# Reading a nanobody interface on TorD

The binder covers a mostly helical face of the cytoplasmic chaperone TorD from Sphingomonas, where charged side chains surround a small hydrophobic patch beside a loop. It is a nanobody of 124 residues, numbered sequentially along the chain. All structures and effects on binding are computed predictions, not measurements, and may be mistaken.

Target sequence: MPQPIPSSSHDALRRAVECVGSQAALARLLGIAQPSVWKWLSKGKPLPAEYVLTVEAETGIPKEQLRPDLYRLVTEDPVVIESKGTLR

Starting binder: QVQLVESGGGLVQAGDSLRLACAASGITISNYLIGWFRQAPGKEREYIARITFSGIFTYYADSVKGRYTISRDNAKNTAYLQMNSLKPEDTANYYCAALEPGSGEDYRPEPAYWGQGTQVTVSS

Modelled complex:
């Protein structure tokens, strides 16, 4: 398996909270009220799509982990990677 | 090869200030969270401060909150720890680390690369 199976998208949201330090800090990063972050966490939800790139830019958590339903890993096929990237 | 090099440690008196620096090579620190840790003789390593990519979001342990300030200068590939009002109990070896988002049960960022440490000794 060349890539580990990603954690759940909810787990990626919890990692984002810990990277920025708190639910309040994540709300400040996103420009929203802290109860919105609390609601996502309490309901087991993923990060909403409009915030994915902002969180990736501040924390380094890949967009493919934050929203795997919207972004996918392109390296599942080693033959495609070989034909494009291995000449070096 | 990745290298983090701490500097700025030394012997000071209680009440003094010191500024530690963590200069990185082999990585671009703008792609990492940066943390500071310390370890006093005979004690476990203590996680004392963390800063996010942009430098806007910080964490401090209660033992240093209000006295220490973490910062970063991504253009110089360097992070800093300003330590004010130093006390003898702050005596420790201080380490910086480049952190990645964690996969552990507590979801906390985890060290990917460590510095070698710089000694801070605070005499009474």
């Amino acid at each position: 398996m060349p890539q580990p199976i990603p954690s759940s998208s909810h787990d990626a949201l919890r990692r984002a909270v810990e990277c920025v330090g708190s639910q309040a800090a994540l709300a400040r990063l996103l420009g929203i009220a802290q109860p919105s972050v609390w609601k996502w966490l309490s309901k087991g939800k993923p990060l909403p799509a409009e915030y994915v790139l902002t969180v990736e830019a501040e924390t380094g958590i890949p967009k493919e982990q934050l929203r795997p339903d919207l972004y996918r890993l392109v390296t599942e096929d080693p033959v495609v990677i070989e034909s494009k990237g291995t000449l070096r | 090869q990745v290298q983090l090099v701490e500097s700025g440690g030394g012997l000071v008196q209680a009440g003094d200030s010191l500024r530690l620096a963590c200069a990185a090579s082999g990585i671009t620190i703008s792609n990492y969270l940066i943390g500071w840790f310390r370890q006093a003789p005979g004690k476990e390593r203590e996680y004392i401060a963390r800063i996010t990519f942009s430098g806007i979001f910080t964490y401090y342990a209660d033992s240093v909150k209000g006295r220490y300030t973490i910062s970063r200068d991504n253009a110089k590939n360097t992070a800093y720890l300003q330590m004010n009002s130093l006390k003898p109990e702050d005596t420790a070896n201080y380490y910086c680390a480049a952190l990645e988002p964690g996969s552990g049960e507590d979801y906390r960022p985890e060290p990917a690369y460590w510095g070698q440490g710089t000694q801070v000794t605070v005499s009474s």

Each variant is built from and compared with the reference, the best design so far, which at first is the starting binder. Edits always refer to the binder.

## CDR2 and CDR3 across the helices

Problem: What follows from Phe57His in CDR2 and Asp106Asn in CDR3?

Solution: The modelled interaction gets weaker, so the reference stays. Phe57 lies against the target's Val20, Ala25, Arg28, Leu29 and Glu58, whereas the smaller, more polar histidine keeps only Leu29. Position 106 grazes target Glu18 either way, making lost hydrophobic coverage the likelier cause.

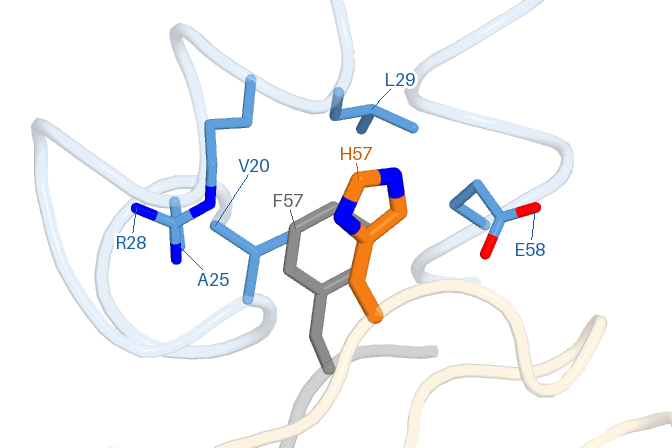
Phe57His near target Val20, Ala25, Arg28, Leu29 and Glu58, with the old side chain gray, the new one orange and target residues blue. Only one of the repeated predictions is pictured each time, with dashes for its possible hydrogen bonds; the description keeps to bonds found in a majority of the models.

Problem: How do Phe53Arg in CDR2 and Tyr107Asn in CDR3 fare?

Solution: They strengthen the modelled interaction, and both enter the reference. Arg53 preserves phenylalanine's contacts with target Glu58, Thr59 and Gly60 and adds a hydrogen bond to the Glu56 backbone. Asn107 retains target Arg14 and Arg15 but gives up Asp11 and Glu18. Arginine's long, polar reach may explain the gain, though neither edit is tested alone.

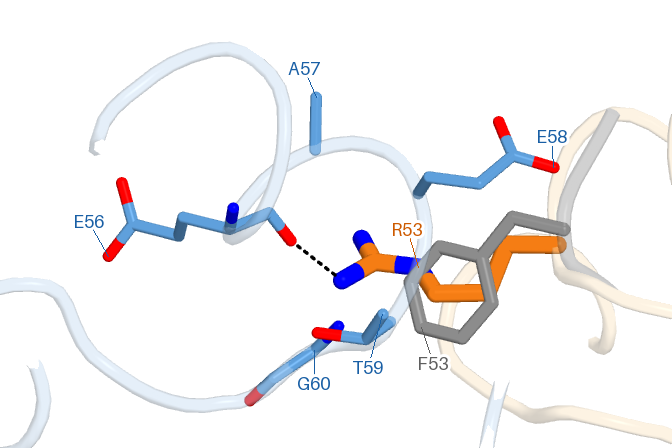
Phe53Arg beside target residues Glu56 through Gly60.

Problem: What happens with Arg108Met and Pro109Thr, neighbours in CDR3?

Solution: The modelled interaction becomes much weaker, and both are dropped. In the reference, Pro109 rests on target Glu18 and Cys19, while Arg108 brushes Glu18. The variant has no reliable placement, so its contacts cannot explain the result, though removing a positive charge near glutamate may contribute.

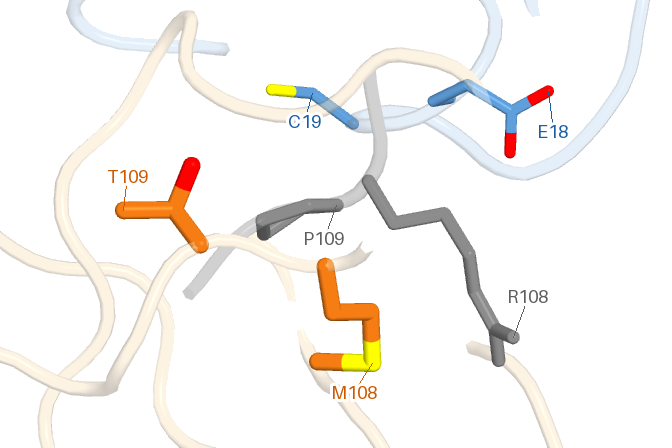
Pro109Thr and Arg108Met overlaid on the reference pose, near target Glu18 and Cys19.

Problem: What do Arg53Leu in CDR2 and Asp106Ala in CDR3 do?

Solution: They greatly weaken the modelled interaction and are not kept. Leucine cannot make arginine's side-chain hydrogen bond to target Glu56, but neither could the original phenylalanine. Asp106 hardly meets the target. With no dependable pose for the variant, the cause remains open.

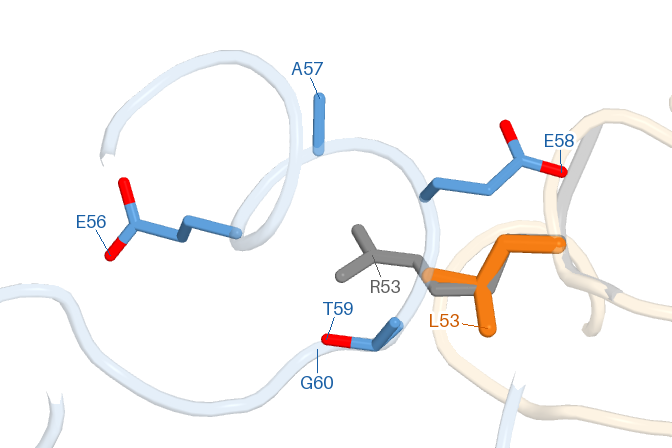
Arg53Leu overlaid on the reference pose, beside target Glu56 through Gly60.

## The binder's surface over Cys19 and Val20 of the target

Problem: How does the design respond to Arg50His and Ile56Ser, both in CDR2?

Solution: The modelled interaction gets stronger, and this variant becomes the reference. Arg50 hydrogen-bonds to the backbone of target Glu18. His50 keeps that bond, adds one to the Cys19 backbone and packs against Cys19. Position 56 only skims target Glu58 before and after, so the compact, polar ring is the more plausible contributor.

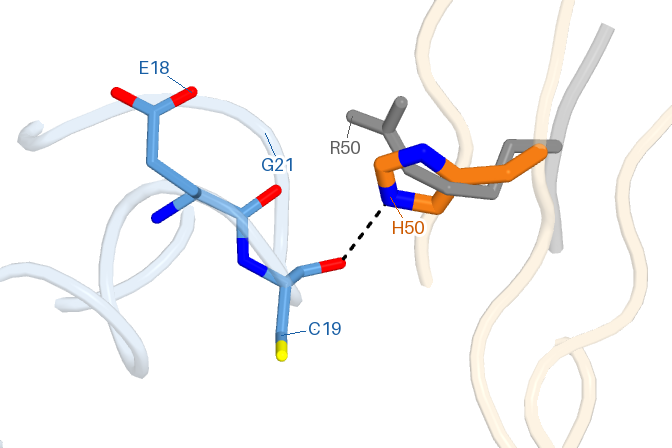
Arg50His near target Glu18, Cys19 and Gly21.

Problem: What comes of Thr52Arg in CDR2 with Pro109Asp in CDR3?

Solution: A much weaker modelled interaction rules the pair out. Thr52 fits against target Val20 and hydrogen-bonds to Glu58, in a space arginine may overfill. Aspartate replaces a proline that touches target Glu18, possibly causing repulsion. Both ideas are tentative because the variant cannot be placed with confidence.

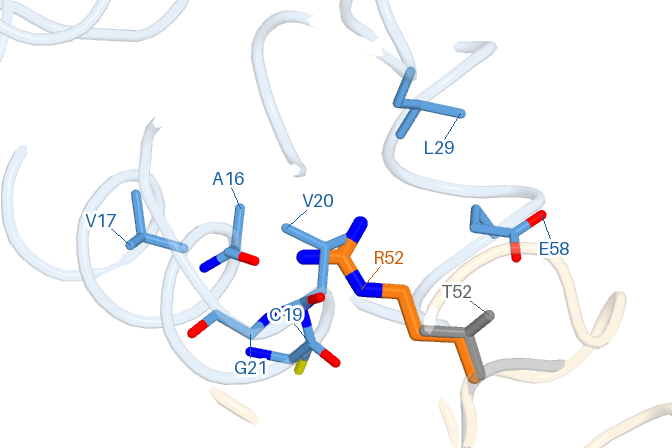
Thr52Arg overlaid on the reference pose, near target Cys19, Val20, Leu29 and Glu58.

Problem: What is the effect of Leu33Val in CDR1 and His50Ile in CDR2?

Solution: The modelled interaction weakens sharply, and the reference stands. Leu33 spans target Cys19 and Thr59, but the shorter valine reaches only Thr59. Ile50 touches target Val20 and cannot supply histidine's hydrogen bonds. Both positions let go of Cys19, which probably outweighs the new contacts made by binder Ser56 and Tyr59.

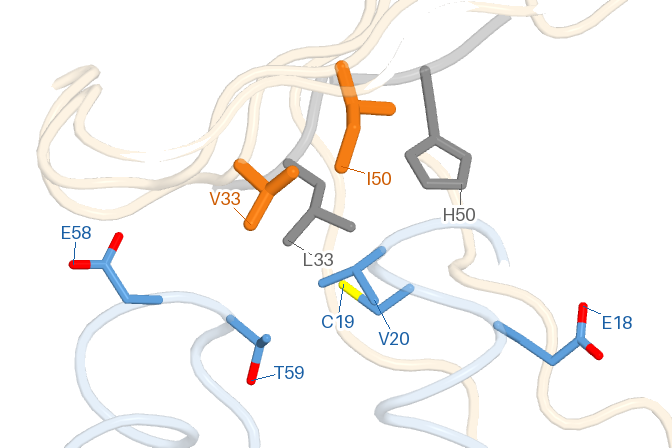
Leu33Val and His50Ile near target Glu18, Cys19, Val20, Glu58 and Thr59.

## CDR3 beside the target's Glu18

Problem: How do Asn107Tyr and Pro109Thr in CDR3 compare with the reference?

Solution: The modelled interaction is stronger, so both carry forward. Asn107 touches target Arg14 and Arg15; the restored tyrosine lies along Arg15, Glu18 and Cys19 and hydrogen-bonds to Glu18. Thr109 gives up proline's contacts, while binder Pro101 and Gly102 gain backbone bonds to target Arg15 and Gln65, respectively, and Gly102 releases Arg15. Tyrosine now sits differently than at the start, suggesting that the loop resettles without Pro109.

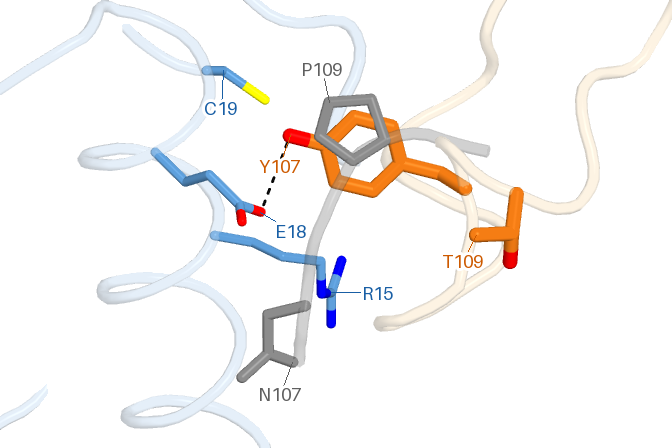
Asn107Tyr and Pro109Thr near target Arg15, Glu18 and Cys19, with the earlier binder overlaid on the variant's pose.

Problem: What happens when CDR3 takes Glu105Lys and Tyr107Lys?

Solution: The modelled interaction is far weaker, and neither edit stays. Glu105 sits near the like-charged target Asp11, so a reversal might seem helpful, yet neither lysine holds a steady contact. Tyrosine's packing and hydrogen bond vanish, and binder His50 and Pro101 stop packing on target Cys19. Flexible lysine seems a poor substitute for the ring.

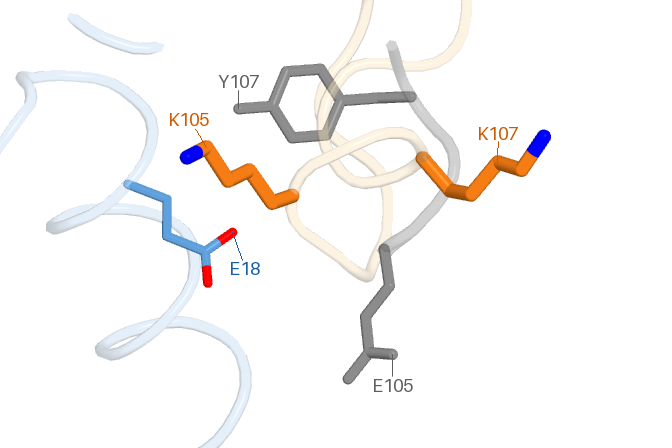
Tyr107Lys and Glu105Lys near target Glu18, with the earlier binder overlaid on the variant's pose.

## The hydrophobic patch and the target's Ile61 loop

Problem: How do Phe57Ile and Thr58Ile in CDR2 turn out?

Solution: Both are discarded, as the modelled interaction gets much weaker. Ile57 keeps target Val20 and Leu29 but loses Ala25 and Glu58. Ile58 loses threonine's faint touch on target Val20 and Gly21. Hydrophobicity alone apparently cannot replace phenylalanine's broad, flat face.

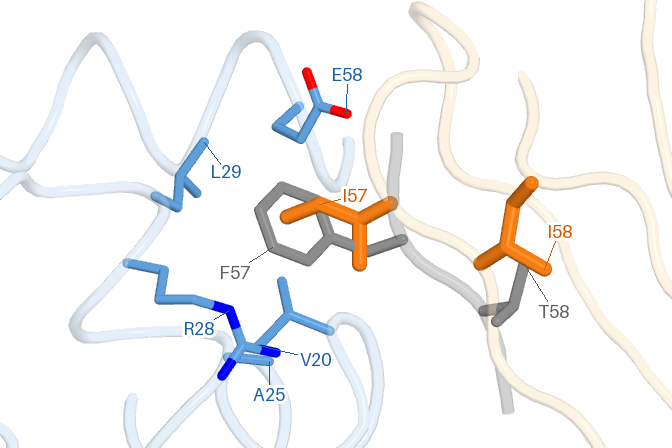
Phe57Ile and Thr58Ile near target Val20, Ala25, Arg28, Leu29 and Glu58.

Problem: What results from Gly102Tyr and Arg108Tyr in CDR3?

Solution: The modelled interaction weakens greatly, leaving the reference in place. Tyr102 packs against target Ile61 and Pro62 but forfeits glycine's backbone bond to Gln65. Arg108 forms a salt bridge with target Glu18 in the reference, whereas Tyr108 finds no stable contact. Binder Tyr107 also loses its bond to Glu18, so added packing seems to cost valuable polar links.

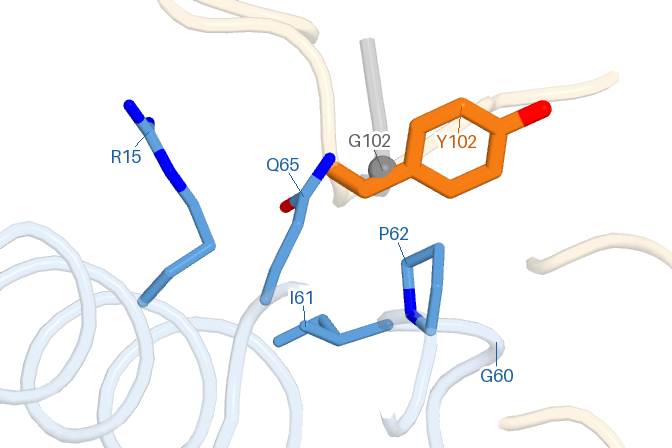
Gly102Tyr near target Arg15, Ile61, Pro62 and Gln65.

Problem: What do Arg53Lys and Thr58His in CDR2 change?

Solution: The modelled interaction stays about the same, and the reference is retained. Lys53 keeps the packing and backbone pairing with target Glu58 but lacks the bond Arg53 now makes to the Ala57 backbone. That bond therefore looks dispensable. His58, like threonine, only brushes target Val20 and Gly21.

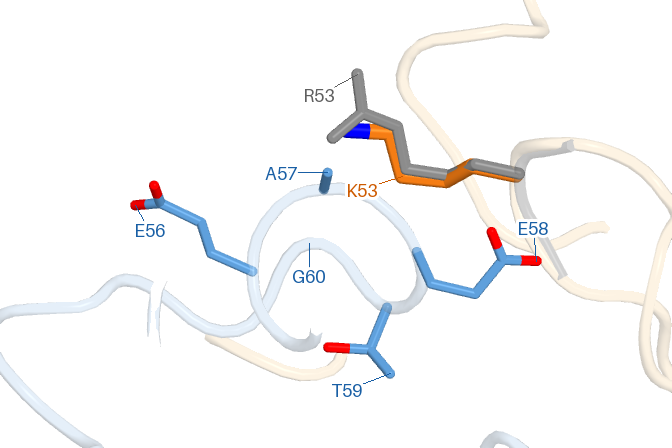
Arg53Lys beside target Glu56 through Gly60.

Problem: How does Leu33Ile in CDR1 fare alongside Tyr107Thr in CDR3?

Solution: The pair makes the modelled interaction much weaker and is set aside. Ile33 keeps leucine's contacts with target Cys19 and Thr59. Thr107 touches target Arg14 and Arg15 but leaves Glu18 and Cys19, and binder Arg108 loses its salt bridge. The loosened hold on Glu18 is the likelier cause.

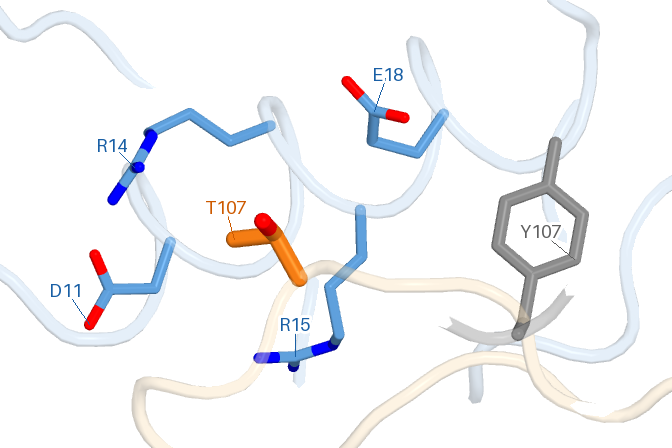
Tyr107Thr near target Asp11, Arg14, Arg15 and Glu18, with the earlier binder overlaid on the variant's pose.

Problem: What follows from Phe57Val in CDR2 and Gly102Thr in CDR3?

Solution: Again the modelled interaction is far weaker, and the reference holds. Valine reaches target Val20 and Leu29 but misses Ala25 and Glu58. Thr102 trades the bond to target Gln65 for packing on Ile61 and Pro62, while binder Tyr107 loses its Glu18 bond. Both the smaller hydrophobe and the loss of glycine's flexibility may matter.

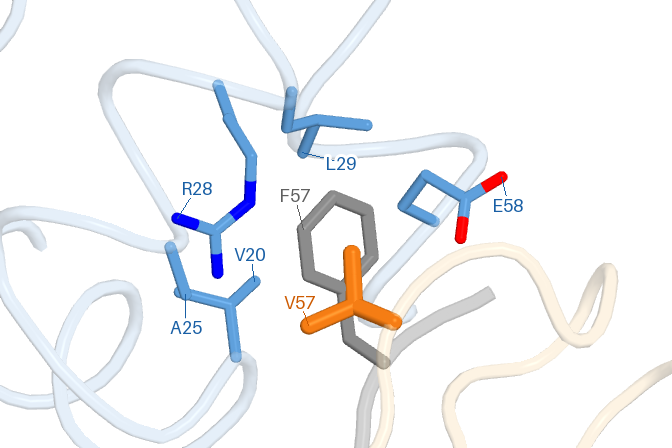
Phe57Val near target Val20, Ala25, Arg28, Leu29 and Glu58.

Problem: What happens with Gly55Tyr and Phe57Leu in CDR2?

Solution: The modelled interaction gets much weaker, so neither is adopted. Unlike glycine, Tyr55 packs on target Leu29 and Glu58, and the binder's loop gains backbone bonds to Glu58. However, Leu57 loses target Ala25 and Glu58, and binder Thr52 leaves Val20. A neighbouring ring apparently does not make up for the missing phenylalanine.

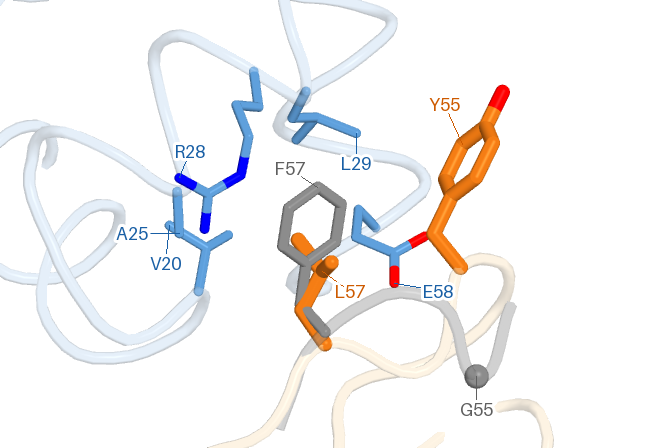
Phe57Leu and Gly55Tyr near target Val20, Ala25, Arg28, Leu29 and Glu58.

Problem: What is the outcome of Thr58Gln in CDR2 and Pro101Tyr in CDR3?

Solution: A far weaker modelled interaction leaves the reference unchanged. Pro101 nestles against target Cys19 and Ile61, with a backbone bond to Arg15. Tyr101 touches Arg15, Ile61 and Pro62 but loses Cys19 and that bond, and binder Gly102 releases target Gln65. Position 58 remains marginal, suggesting that the bulky ring displaces CDR3.

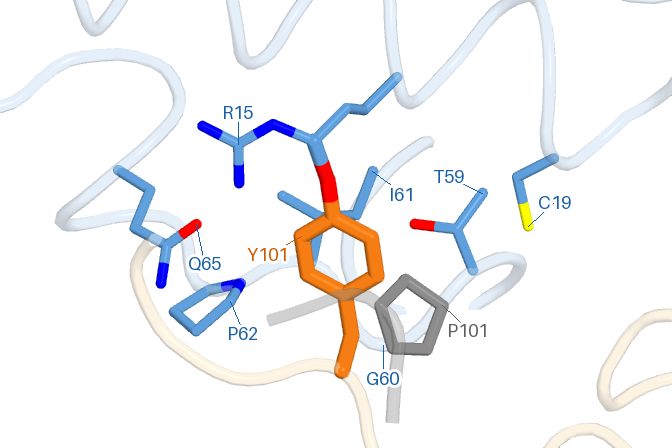
Pro101Tyr near target Arg15, Cys19, Ile61, Pro62 and Gln65.

## CDR2 around the target's Glu58

Problem: How do His50Arg and Arg53Pro in CDR2 behave together?

Solution: They weaken the modelled interaction severely and are dropped. His50 grips target Cys19 and Arg53 pairs its backbone with Glu58, but the variant settles into no trustworthy pose. Earlier references accommodate Arg50, so suspicion falls on proline, which restricts the backbone and has no amide hydrogen to donate.

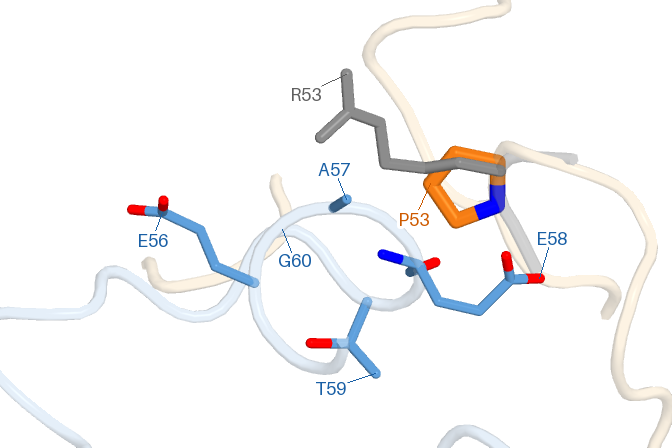
Arg53Pro overlaid on the reference pose, beside target Glu56 through Gly60.

Problem: What comes of Thr52Tyr in CDR2 with Pro101Tyr in CDR3?

Solution: The modelled interaction becomes much weaker, and the reference remains. Large rings replace compact residues that sit against target Val20 and Glu58 (Thr52) and Cys19 and Ile61 (Pro101). Crowding is plausible, but the variant's position is too uncertain to show it.

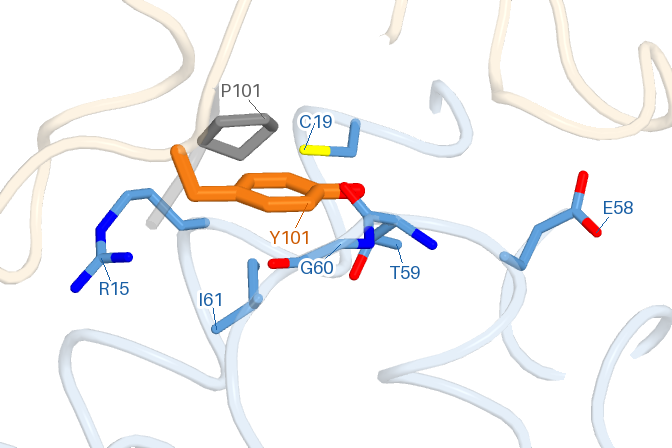
Pro101Tyr overlaid on the reference pose, near target Arg15, Cys19, Glu58 and Ile61.

Problem: What do Ser54Asn and Phe57Ile in CDR2 do?

Solution: The modelled interaction turns far weaker, and neither is kept. Asn54 preserves serine's hydrogen bond to target Glu58 and adds packing and a backbone bond. Ile57 covers target Val20, Ala25, Arg28 and Leu29 but loses Glu58. Binder Pro101 and Gly102 also lose their backbone bonds, hinting that a local gain shifts the wider fit.

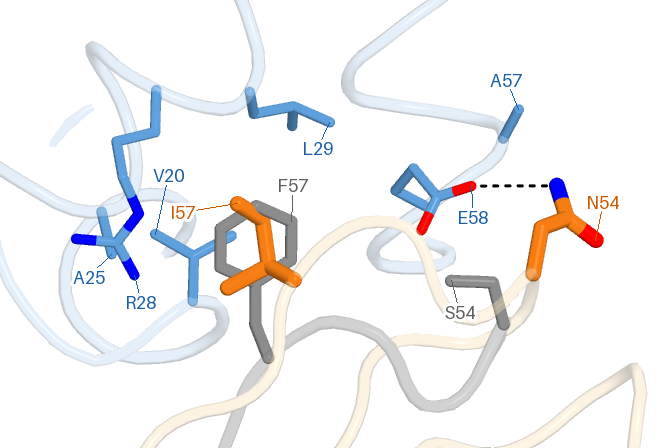
Phe57Ile and Ser54Asn near target Val20, Ala25, Arg28, Leu29, Ala57 and Glu58.

## The interface as a whole

The best design carries Arg50His, Phe53Arg, Ile56Ser and Pro109Thr, with Tyr107 restored. Its modelled interaction is far stronger than the starting binder's, and its interface is predicted with confidence.

Final binder: QVQLVESGGGLVQAGDSLRLACAASGITISNYLIGWFRQAPGKEREYIAHITRSGSFTYYADSVKGRYTISRDNAKNTAYLQMNSLKPEDTANYYCAALEPGSGEDYRTEPAYWGQGTQVTVSS

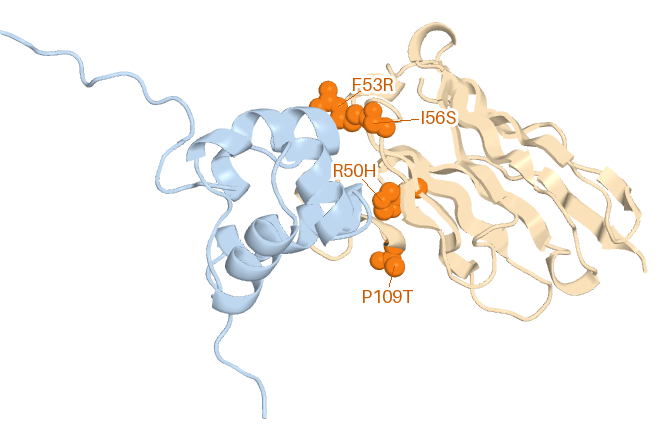
The final complex, with the target pale blue, the binder pale orange and side chains that differ from the start as orange spheres.

Because edits come in pairs, preferences at single positions are inferences. In CDR2, the predictions favor Phe57 across the target's Val20, Ala25 and Leu29, and small, polar Thr52 and Ser54 bonding to target Glu58. Position 53 suits arginine or lysine, with its backbone paired to that same glutamate. Target Cys19 is best covered by the binder's polar His50 ring and hydrophobic Leu33.

In CDR3, the predictions favor compact Pro101 and Gly102, whose backbones bond to target Arg15 and Gln65. Target Glu18 is held by aromatic Tyr107 and positively charged Arg108, in a loop with threonine at 109.

They disfavor histidine or aliphatic replacements at 57, bulk at 52, 101 or 102, leucine or proline at 53, and lysine or threonine at 107. New contacts at the rim seem not to repay a looser hold on the target's Glu18, Cys19 or hydrophobic patch.